# A nanobody against an ADF-H domain-containing protein

The target is a bilaterian protein containing an actin-depolymerizing factor homology (ADF-H) domain, and the sequence used may cover only that domain. The site combines a helical surface with nearby loop and strand residues from the N-terminal part of the chain.

Target sequence: MSGNVNICEITDEVKQLLKDFRFRKVKDTAALILKVDREKQQIILDEQLDDTSIESLQENLPSHQPRFVVLSYKQEHKDGRISYPLCFIFLTPQDSHPELQLMYAGSKLALQKEADLSRAYEIRELDDFTEEWLLGKLGN

Starting nanobody (VHH, 113 residues): QVQLQESGGGLVQAGGSLRLSCAASGNSKYLKLIGWYRQAPGKEREFVAAILVNGETLYADSVKGRFTISRDNAKNTVYLQMNSLKPEDTAVYYCASGLGRYWGQGTQVTVSS

Modelled complex:
């Protein structure tokens, strides 16, 4: 194996955003959309969404390029409990440029470790990113 | 800023093997990810395989299990081991870097039935 060579740097800005997001106390659905800056080979913020929905989040994601999504999802359980699971979602559309797919894939573990999230999911088509899909991953 | 040179193409019988090499030089920023593409006559260029400097790989479904991409970072050389070759693998094979910014001249692979 090659030495410890990082493909993309996680900027200090993104590190702080991930920390703030993990300790967020607002009772809503919120997300950070992160992308690779190809020229700088850095992971940077694409968009931050507060008080949003899975439908709106889907509308803010590209159909033909990868993205990372850090999601706090307001989950209303059948027994009336409300929780806010934190999810790390890797959107990697099959028709995105193969080298971009690989660059994102090679950055996933480092970013997931920085986000400190254990719920990690991969989705291969934007159209499959729905609230029903997410609830299936989370369970009841 | 980047030079890519393919070698190893040729004529081979179906079921045979070939190993392609891509010797790369230049700005290392654009050499962290190197890929192989191929183009058959009358068809669009298609992705075959790619490899990151850390060794992580991606393959097209059509070659998965038959082709292996590898790299020697000390030599800046990427290899494509092609096994169980089929006539459908006949194409000019190109190596590329910089997300399609730099391309080699191509090497012909011909698989006879």
């Amino acid at each position: 194996m090659s030495g410890n060579v990082n493909i993309c740097e996680i900027t200090d800005e993104v590190k702080q955003l991930l920390k703030d997001f993990r300790f967020r106390k607002v009772k809503d659905t919120a997300a950070l959309i992160l992308k690779v800056d190809r020229e700088k080979q850095q992971i940077i913020l694409d968009e931050q969404l507060d008080d949003t929905s899975i439908e709106s989040l889907q509308e803010n994601l590209p159909s033909h390029q990868p993205r990372f999504v850090v999601l706090s999802y307001k989950q209303e359980h059948k027994d009336g409990r409300i929780s806010y699971p934190l999810c790390f979602i890797f959107l990697t559309p099959q028709d995105s440029h193969p080298e971009l797919q690989l660059m994102y894939a090679g950055s996933k573990l480092a970013l997931q470790k920085e986000a400190d999230l254990s719920r990690a999911y991969e989705i291969r088509e934007l159209d499959d990113f729905t609230e029903e899909w997410l609830l299936g991953k989370l369970g009841n | 800023q980047v030079q890519l040179q393919e070698s190893g193409g040729g004529l081979v019988q179906a079921g045979g093997s070939l190993r392609l090499s891509c010797a790369a030089s230049g700005n290392s920023k654009y050499l962290k990810l190197i890929g192989w593409y191929r183009q058959a006559p009358g068809k669009e260029r298609e992705f075959v395989a790619a490899i990151l400097v850390n060794g992580e790989t991606l393959y097209a479904d059509s070659v998965k299990g038959r082709f292996t991409i590898s790299r020697d970072n000390a030599k800046n050389t990427v290899y494509l081991q092609m096994n169980s070759l089929k006539p459908e693998d006949t194409a000019v094979y190109y190596c590329a870097s910089g997300l399609g910014r730099y391309w080699g001249q191509g090497t012909q692979v011909t698989v006879s039935s």

Numbering runs sequentially along each chain, without an antibody scheme. All structures and outcomes here are computational predictions, untested by experiment.

At the start, binder Leu33 in CDR1 rests against target Glu99, Leu102 and Met103, while the backbone of binder Lys29 hydrogen-bonds to target Gln41. CDR2 reaches the target's Val5, Ile7, Pro98 and Leu102, and CDR3 meets its Arg38, Glu39, Glu99 and Met103. Framework residues Tyr37 and Phe47 contact target Glu99 and Pro98, respectively.

Each step makes one or more replacements in the current lead, initially the starting nanobody, and is compared with it. Only improvements are carried forward.

## CDR2 and the target's N-terminal loop

Against the target, the L52V form is predicted to perform worse than the current lead. Binder Leu52 in CDR2 bridges target Ile7 and Leu102, linking the loop and the helical surface. Valine is also hydrophobic but is shorter and may not span that gap, although the variant has no reliable pose in which to check.

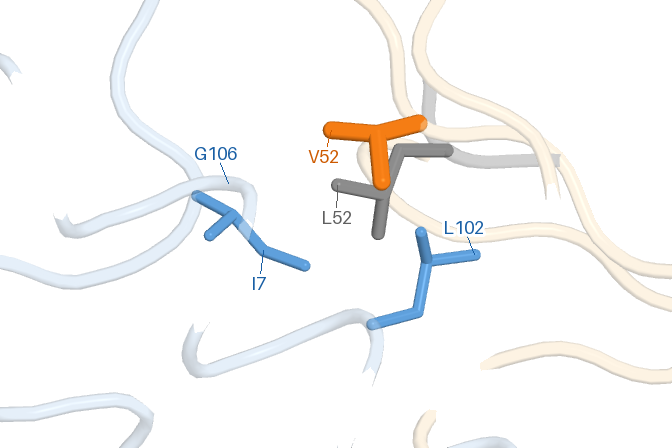
L52V beside target Ile7, Leu102 and Gly106, with the old side chain in gray, the new one in orange and target residues in blue. In every panel, a dashed line is a polar contact in that particular model; the discussion ignores those that don't recur across predictions.

Binding is next modelled for V53S, which hurts it. Val53 in CDR2 lies against target Val5, and with serine the complex can no longer be placed with confidence. A small hydroxyl side chain is probably a poor partner for this nonpolar spot.

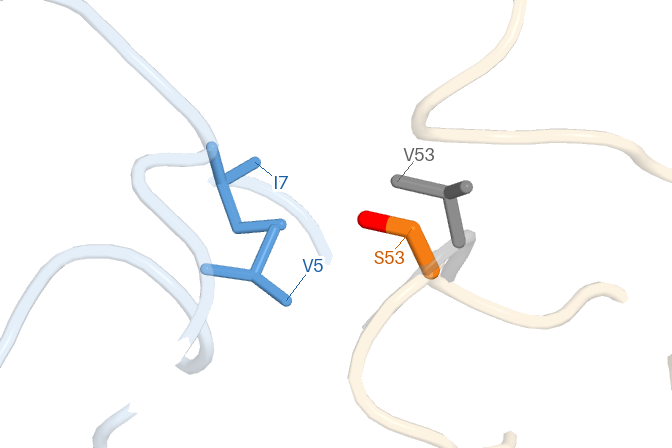
V53S with target Val5 and Ile7.

In the presence of T57N, predicted binding appears enhanced, and the variant becomes the current lead. Threonine and asparagine at this CDR2 position both only graze target Leu102, so the contacts do not explain the gain.

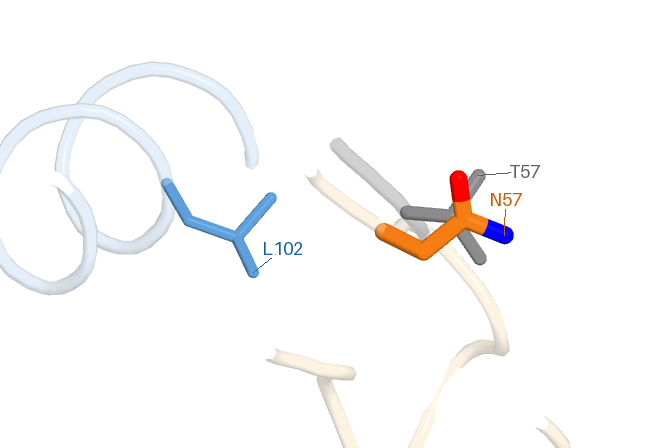
T57N with target Leu102.

## The CDRs around target Leu102 and Met103

The computed verdict on L33M+E56K+L99I is reduced binding. In CDR1, Met33 keeps the leucine's contacts with target Glu99, Leu102 and Met103. In CDR2, Lys56 lies against target Leu102 and Ala105, which Glu56 only brushes. In CDR3, Ile99 holds on to target Arg38 and Met103 but loses target Glu99. That loss may matter, but the three effects cannot be separated.

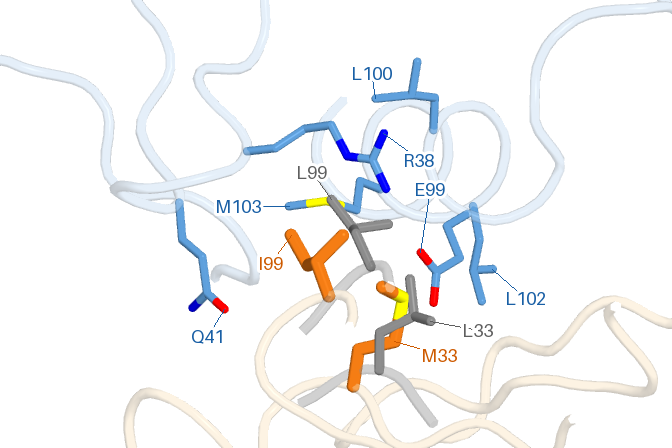
L99I and L33M among target Arg38, Glu99, Leu102 and Met103.

L99F yields a binder predicted to grip the target more firmly, and it takes over as the current lead. Phe99 in CDR3 keeps the leucine's contacts with target Arg38, Glu99 and Met103 and adds target Leu100. The broad ring probably fills this space more completely, lying against both the methionine and the nonpolar stems of the charged residues.

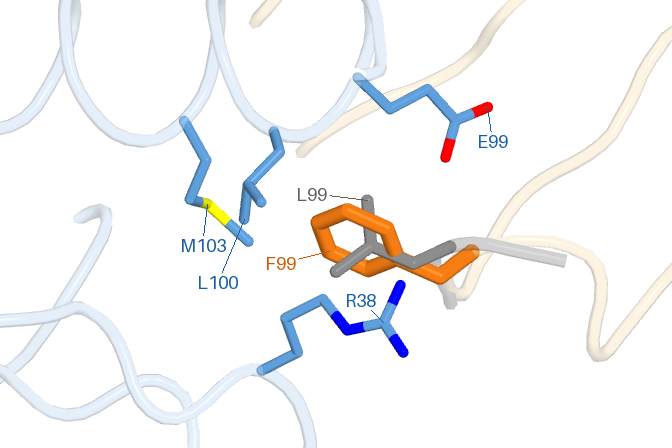
L99F with target Arg38, Glu99, Leu100 and Met103.

What L33V+L52F+E56D produces in the model is much weaker binding. The nanobody shifts, and Val33 meets target Ile7 where the leucine met Glu99 and Leu102. Phe52 spreads onto target Val5, Ala105 and Gly106 as well as Ile7 and Leu102, while Asp56 only skims target Ser2 and Leu109. New contacts form at target Gly3 and Leu102, but binder Lys29, Leu58 and Phe99 lose their holds on target Gln41, Pro98 and Arg38, respectively. The extra packing seems not to repay the displacement.

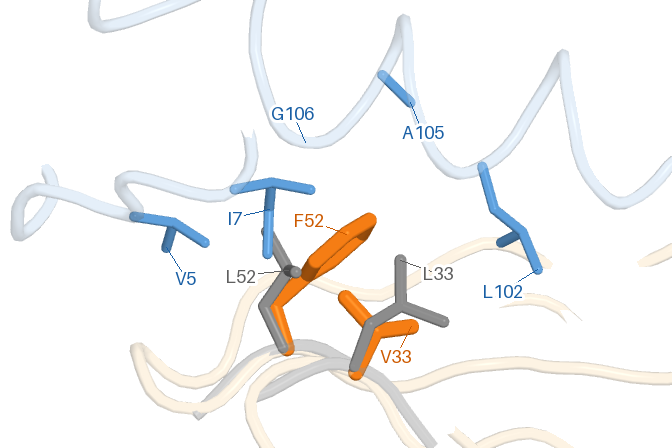
L52F and L33V near target Val5, Ile7, Leu102, Ala105 and Gly106, with the old binder laid onto the new pose.

The N54S+L58F+F99M form is predicted to perform far worse than the current lead. In CDR2, Ser54 gives up the asparagine's faint contact with target Val5 and Gly106, and Phe58 adds target Gln101 to the leucine's partners, Pro98 and Leu102. In CDR3, Met99 loses the ring's contact with target Leu100. This step alone cannot show which replacement is responsible.

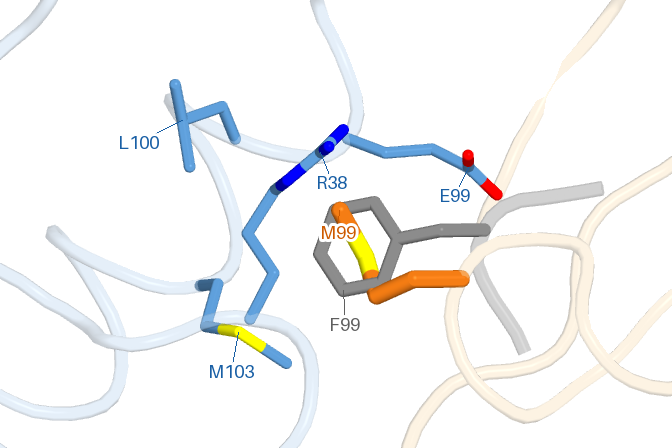
F99M with target Arg38, Glu99, Leu100 and Met103.

## CDR2 along target Ile7, Pro98 and Leu102

Modelling L52W shows it hurting binding severely. Leucine fits between target Ile7 and Leu102, whereas tryptophan leaves the complex without a dependable pose. Its double ring is probably too bulky for the space.

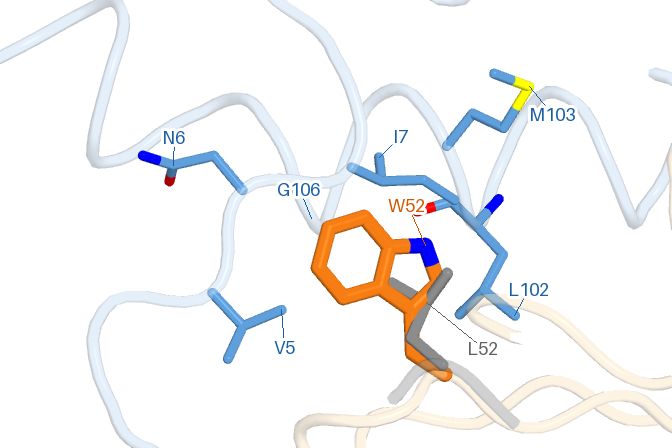
L52W with target Val5, Ile7, Leu102 and Gly106.

With L52F alone, predicted binding appears greatly diminished. The leucine's bridge from target Ile7 to Leu102 again gives way to an uncertain pose. Since both smaller and larger hydrophobic residues do worse, shape seems to matter here as much as hydrophobicity.

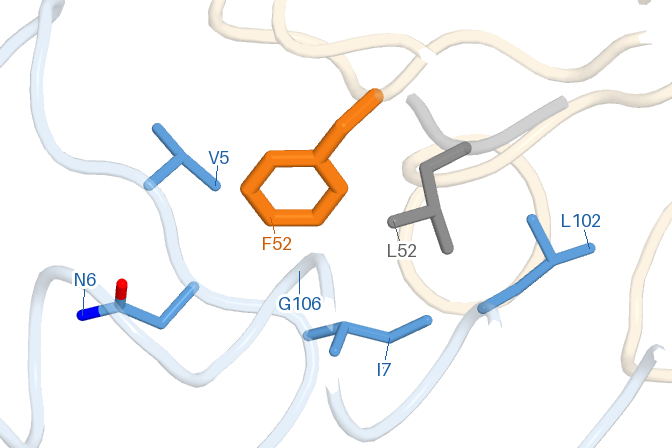
L52F with target Val5, Ile7, Leu102 and Gly106.

The computed verdict on L58F alone is sharply reduced binding. As before, the ring keeps target Pro98 and Leu102 and adds Gln101, so no lost contact accounts for the drop. A rigid aromatic group may sit badly beside the polar glutamine. This replacement could be enough to explain the result of N54S+L58F+F99M.

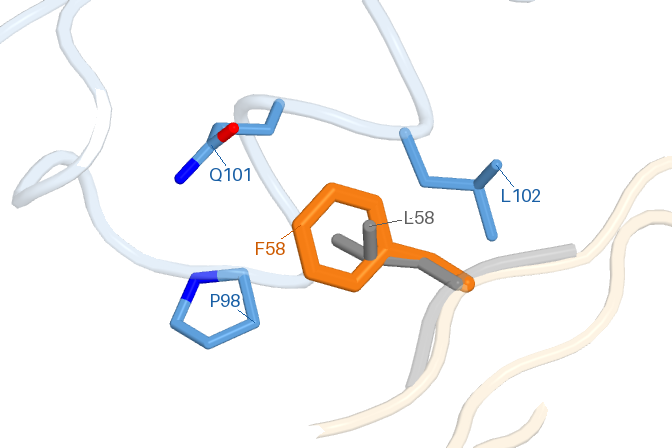
L58F with target Pro98, Gln101 and Leu102.

## CDR1 and CDR2 on the helical surface

L33K yields a binder expected to grip the target far less firmly. In the current lead, Leu33 packs against target Glu99 and Leu102. Lysine might in principle pair with the glutamate, but no trustworthy pose emerges. Burying a charge beside target Leu102 probably costs more than such a pair could return.

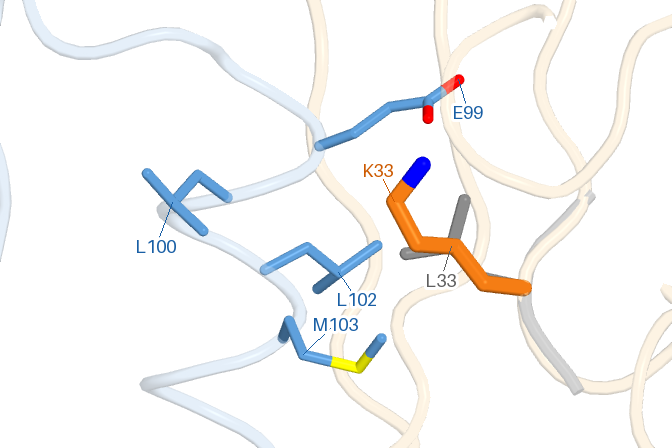
L33K with target Glu99, Leu102 and Met103, with the variant laid onto the earlier design's pose.

What L33S produces is much weaker predicted binding. The placement of the nanobody again becomes uncertain. Serine is short and polar, and it presumably leaves bare the surface of target Glu99 and Leu102 that leucine covers.

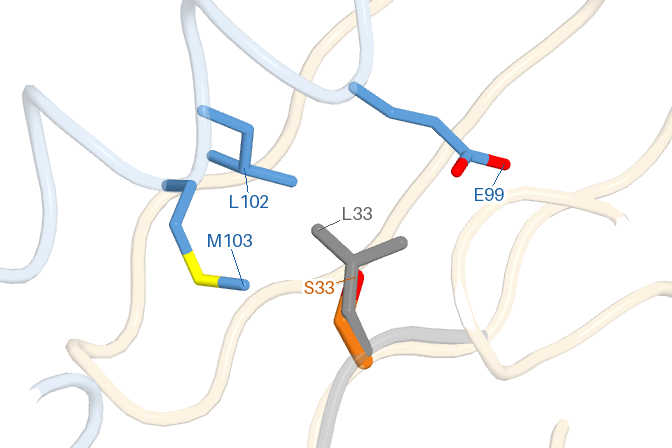
L33S with target Glu99, Leu102 and Met103, with the variant laid onto the earlier design's pose.

Against the target, the E56M form is predicted to perform better, and it becomes the current lead. Glu56 in CDR2 makes only glancing contact with target Leu102, Ala105 and Gly106, whereas methionine packs against all three. This patch offers no countercharge, so a flexible, nonpolar side chain plausibly suits it. Lysine and aspartate here appear only in losing combinations, which fits that reading without proving it.

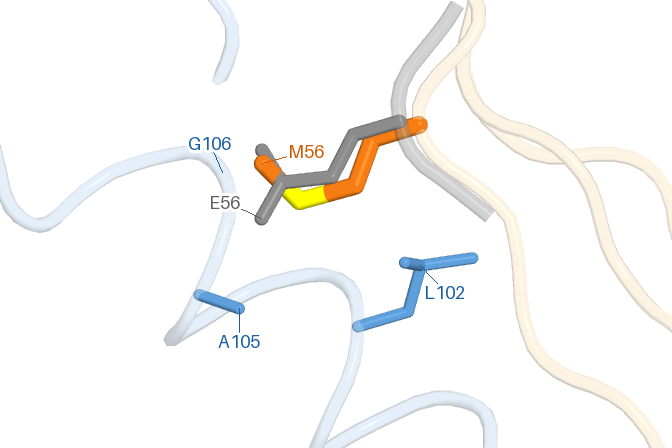
E56M with target Leu102, Ala105 and Gly106.

## The helical surface and the loop around target Arg38

Binding is modelled for L33Y+L58G+R101K, which neither helps nor hurts it, so the current lead stays. Tyr33 keeps target Leu102 and Met103 but loses Glu99. Gly58 gives up target Pro98 and barely reaches Leu102, and Lys101 in CDR3 lacks the arginine's salt bridge to target Glu39.

The nanobody also moves. Binder Phe47 gains target His97 and Glu99, and binder Phe99 gains target Ile7, while CDR1 loses its hydrogen bonds to target Gln41 and the Ile7 backbone. Gains and losses may roughly cancel in this different pose.

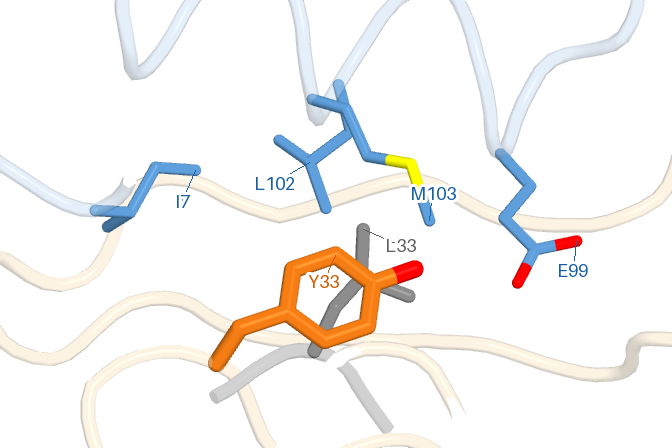
L33Y with target Ile7, Glu99, Leu102 and Met103.

In the presence of L58Q+G98A+R101E, predicted binding appears enhanced, and this variant is the new current lead. Gln58 packs against target Pro98 and Leu102 and hydrogen-bonds to target Gln101, a polar match that leucine and phenylalanine cannot offer. In CDR3, Gly98 has no persistent contact, but Ala98 rests on target Glu99 and its backbone hydrogen-bonds to target Arg38. Binder Glu101 makes no lasting contact, so the salt bridge to target Glu39 is gone.

Elsewhere, binder Lys32 gains a hydrogen bond to target Gln41. Binder Phe99 picks up target Ile7 and Cys8 while leaving Glu99, and binder Met56 loses target Leu102. The new hydrogen bonds are a plausible source of the gain, but no single replacement can be credited.

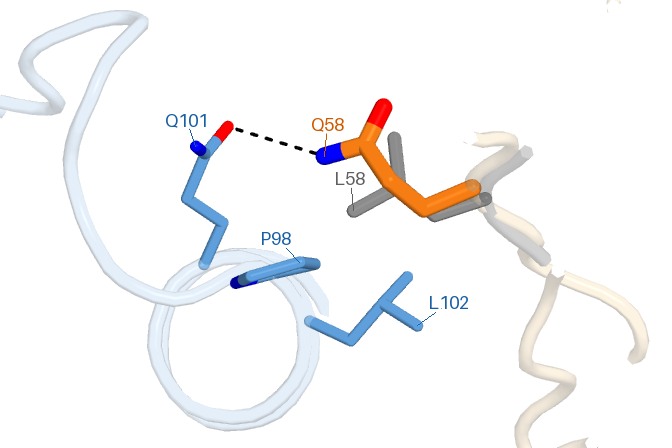
L58Q with target Pro98, Gln101 and Leu102.

## Binder positions 52 and 33 beside target Leu102

The computed verdict on L52Y is greatly reduced binding. Like the other aromatic residues tried alone here, tyrosine gives no credible pose in place of the leucine's contacts with target Ile7 and Leu102. Its ring probably crowds the gap, and its hydroxyl adds polarity to a nonpolar spot.

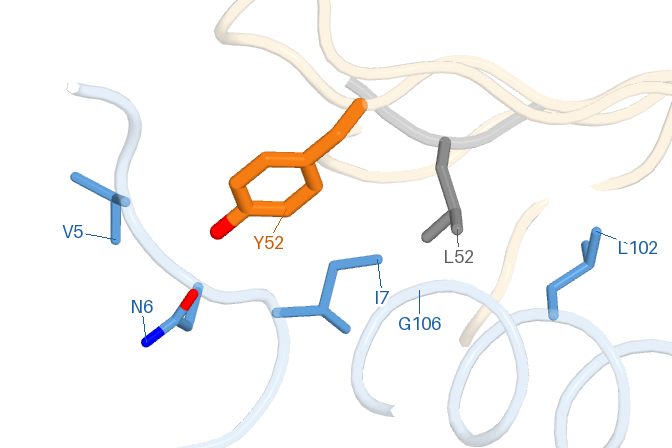
L52Y with target Val5, Ile7, Leu102 and Gly106.

L33G yields a binder predicted to grip the target much less firmly. Glycine removes the side chain that covers target Glu99, Leu102 and Met103, and the pose becomes unreliable. It likely leaves a cavity and may also loosen CDR1.

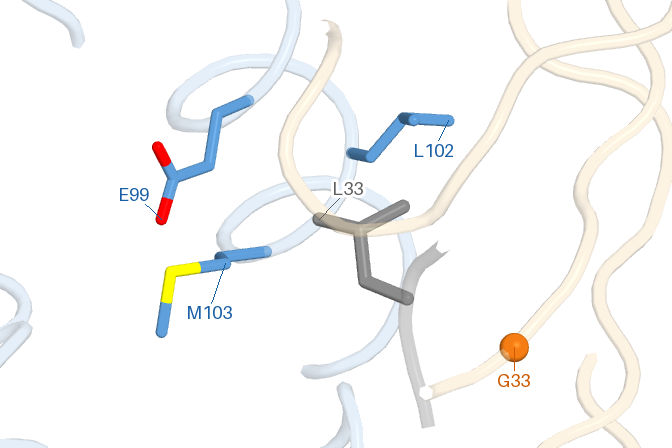
L33G with target Glu99, Leu102 and Met103.

What L33Y produces on its own is far weaker predicted binding. Tyrosine keeps target Glu99 and Leu102 and even hydrogen-bonds to the glutamate, but it loses Met103. Binder Lys32 also loses its hydrogen bonds to target Ile7 and Gln41, and binder Ala98 loses its bond to target Arg38. The ring seems to unsettle the surrounding interface. Its neutral showing in L33Y+L58G+R101K comes with a different lead, other replacements and a shifted pose, so tolerance for it may depend on context.

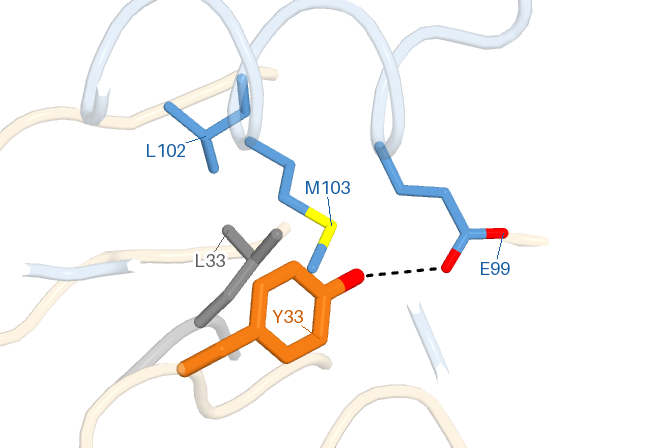
L33Y with target Glu99, Leu102 and Met103.

## The resulting design and what the target favors

The best design overall carries E56M+T57N+L58Q+G98A+L99F+R101E. It is predicted to bind far better than the starting nanobody, and its interface is modelled with confidence.

Final sequence: QVQLQESGGGLVQAGGSLRLSCAASGNSKYLKLIGWYRQAPGKEREFVAAILVNGMNQYADSVKGRFTISRDNAKNTVYLQMNSLKPEDTAVYYCASAFGEYWGQGTQVTVSS

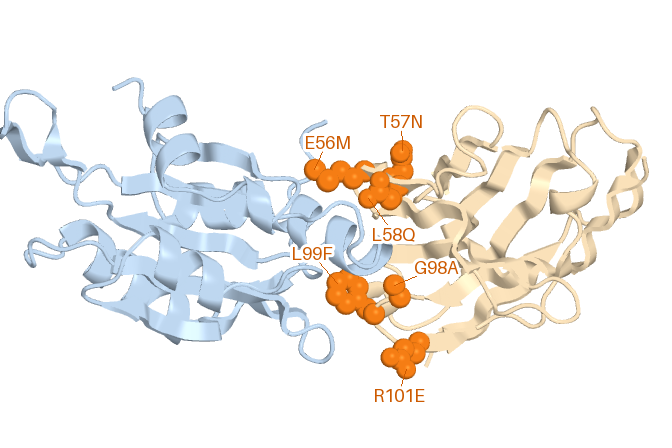
The whole final complex, with the target in pale blue, the binder in pale orange and the side chains that differ from the start as orange spheres.

The predictions favor a closely fitted nonpolar core around target Leu102. Leucine is preferred at binder position 33, against target Glu99, Leu102 and Met103, and at position 52, between target Ile7 and Leu102. Around this core they favor valine at 53 against target Val5, methionine at 56 over target Ala105 and Gly106, and phenylalanine at 99 among target Ile7, Cys8, Arg38, Gln41 and Met103. Asparagine at 57 is also favored, for no evident structural reason.

Hydrogen bonds border the core. Binder Lys29 and Lys32 engage target Gln41, and Lys32 also reaches the backbone of target Asn6 and Ile7. Framework Tyr37 bonds to target Glu99, while Phe47 covers target Pro98. These positions are never varied, so their preferences are unknown. Binder Gln58 and Ala98 add bonds to target Gln101 and Arg38, but they are supported only as a group with Glu101, a combination in which the salt bridge to target Glu39 appears dispensable.

The predictions argue against valine or aromatic rings at binder position 52, serine at 53 and phenylalanine at 58. At 33, they disfavor glycine, serine, lysine and, as a lone replacement, tyrosine. An added contact is not enough in itself, and the predictions favor side chains that fill their own space while leaving the neighboring packing and hydrogen bonds largely intact.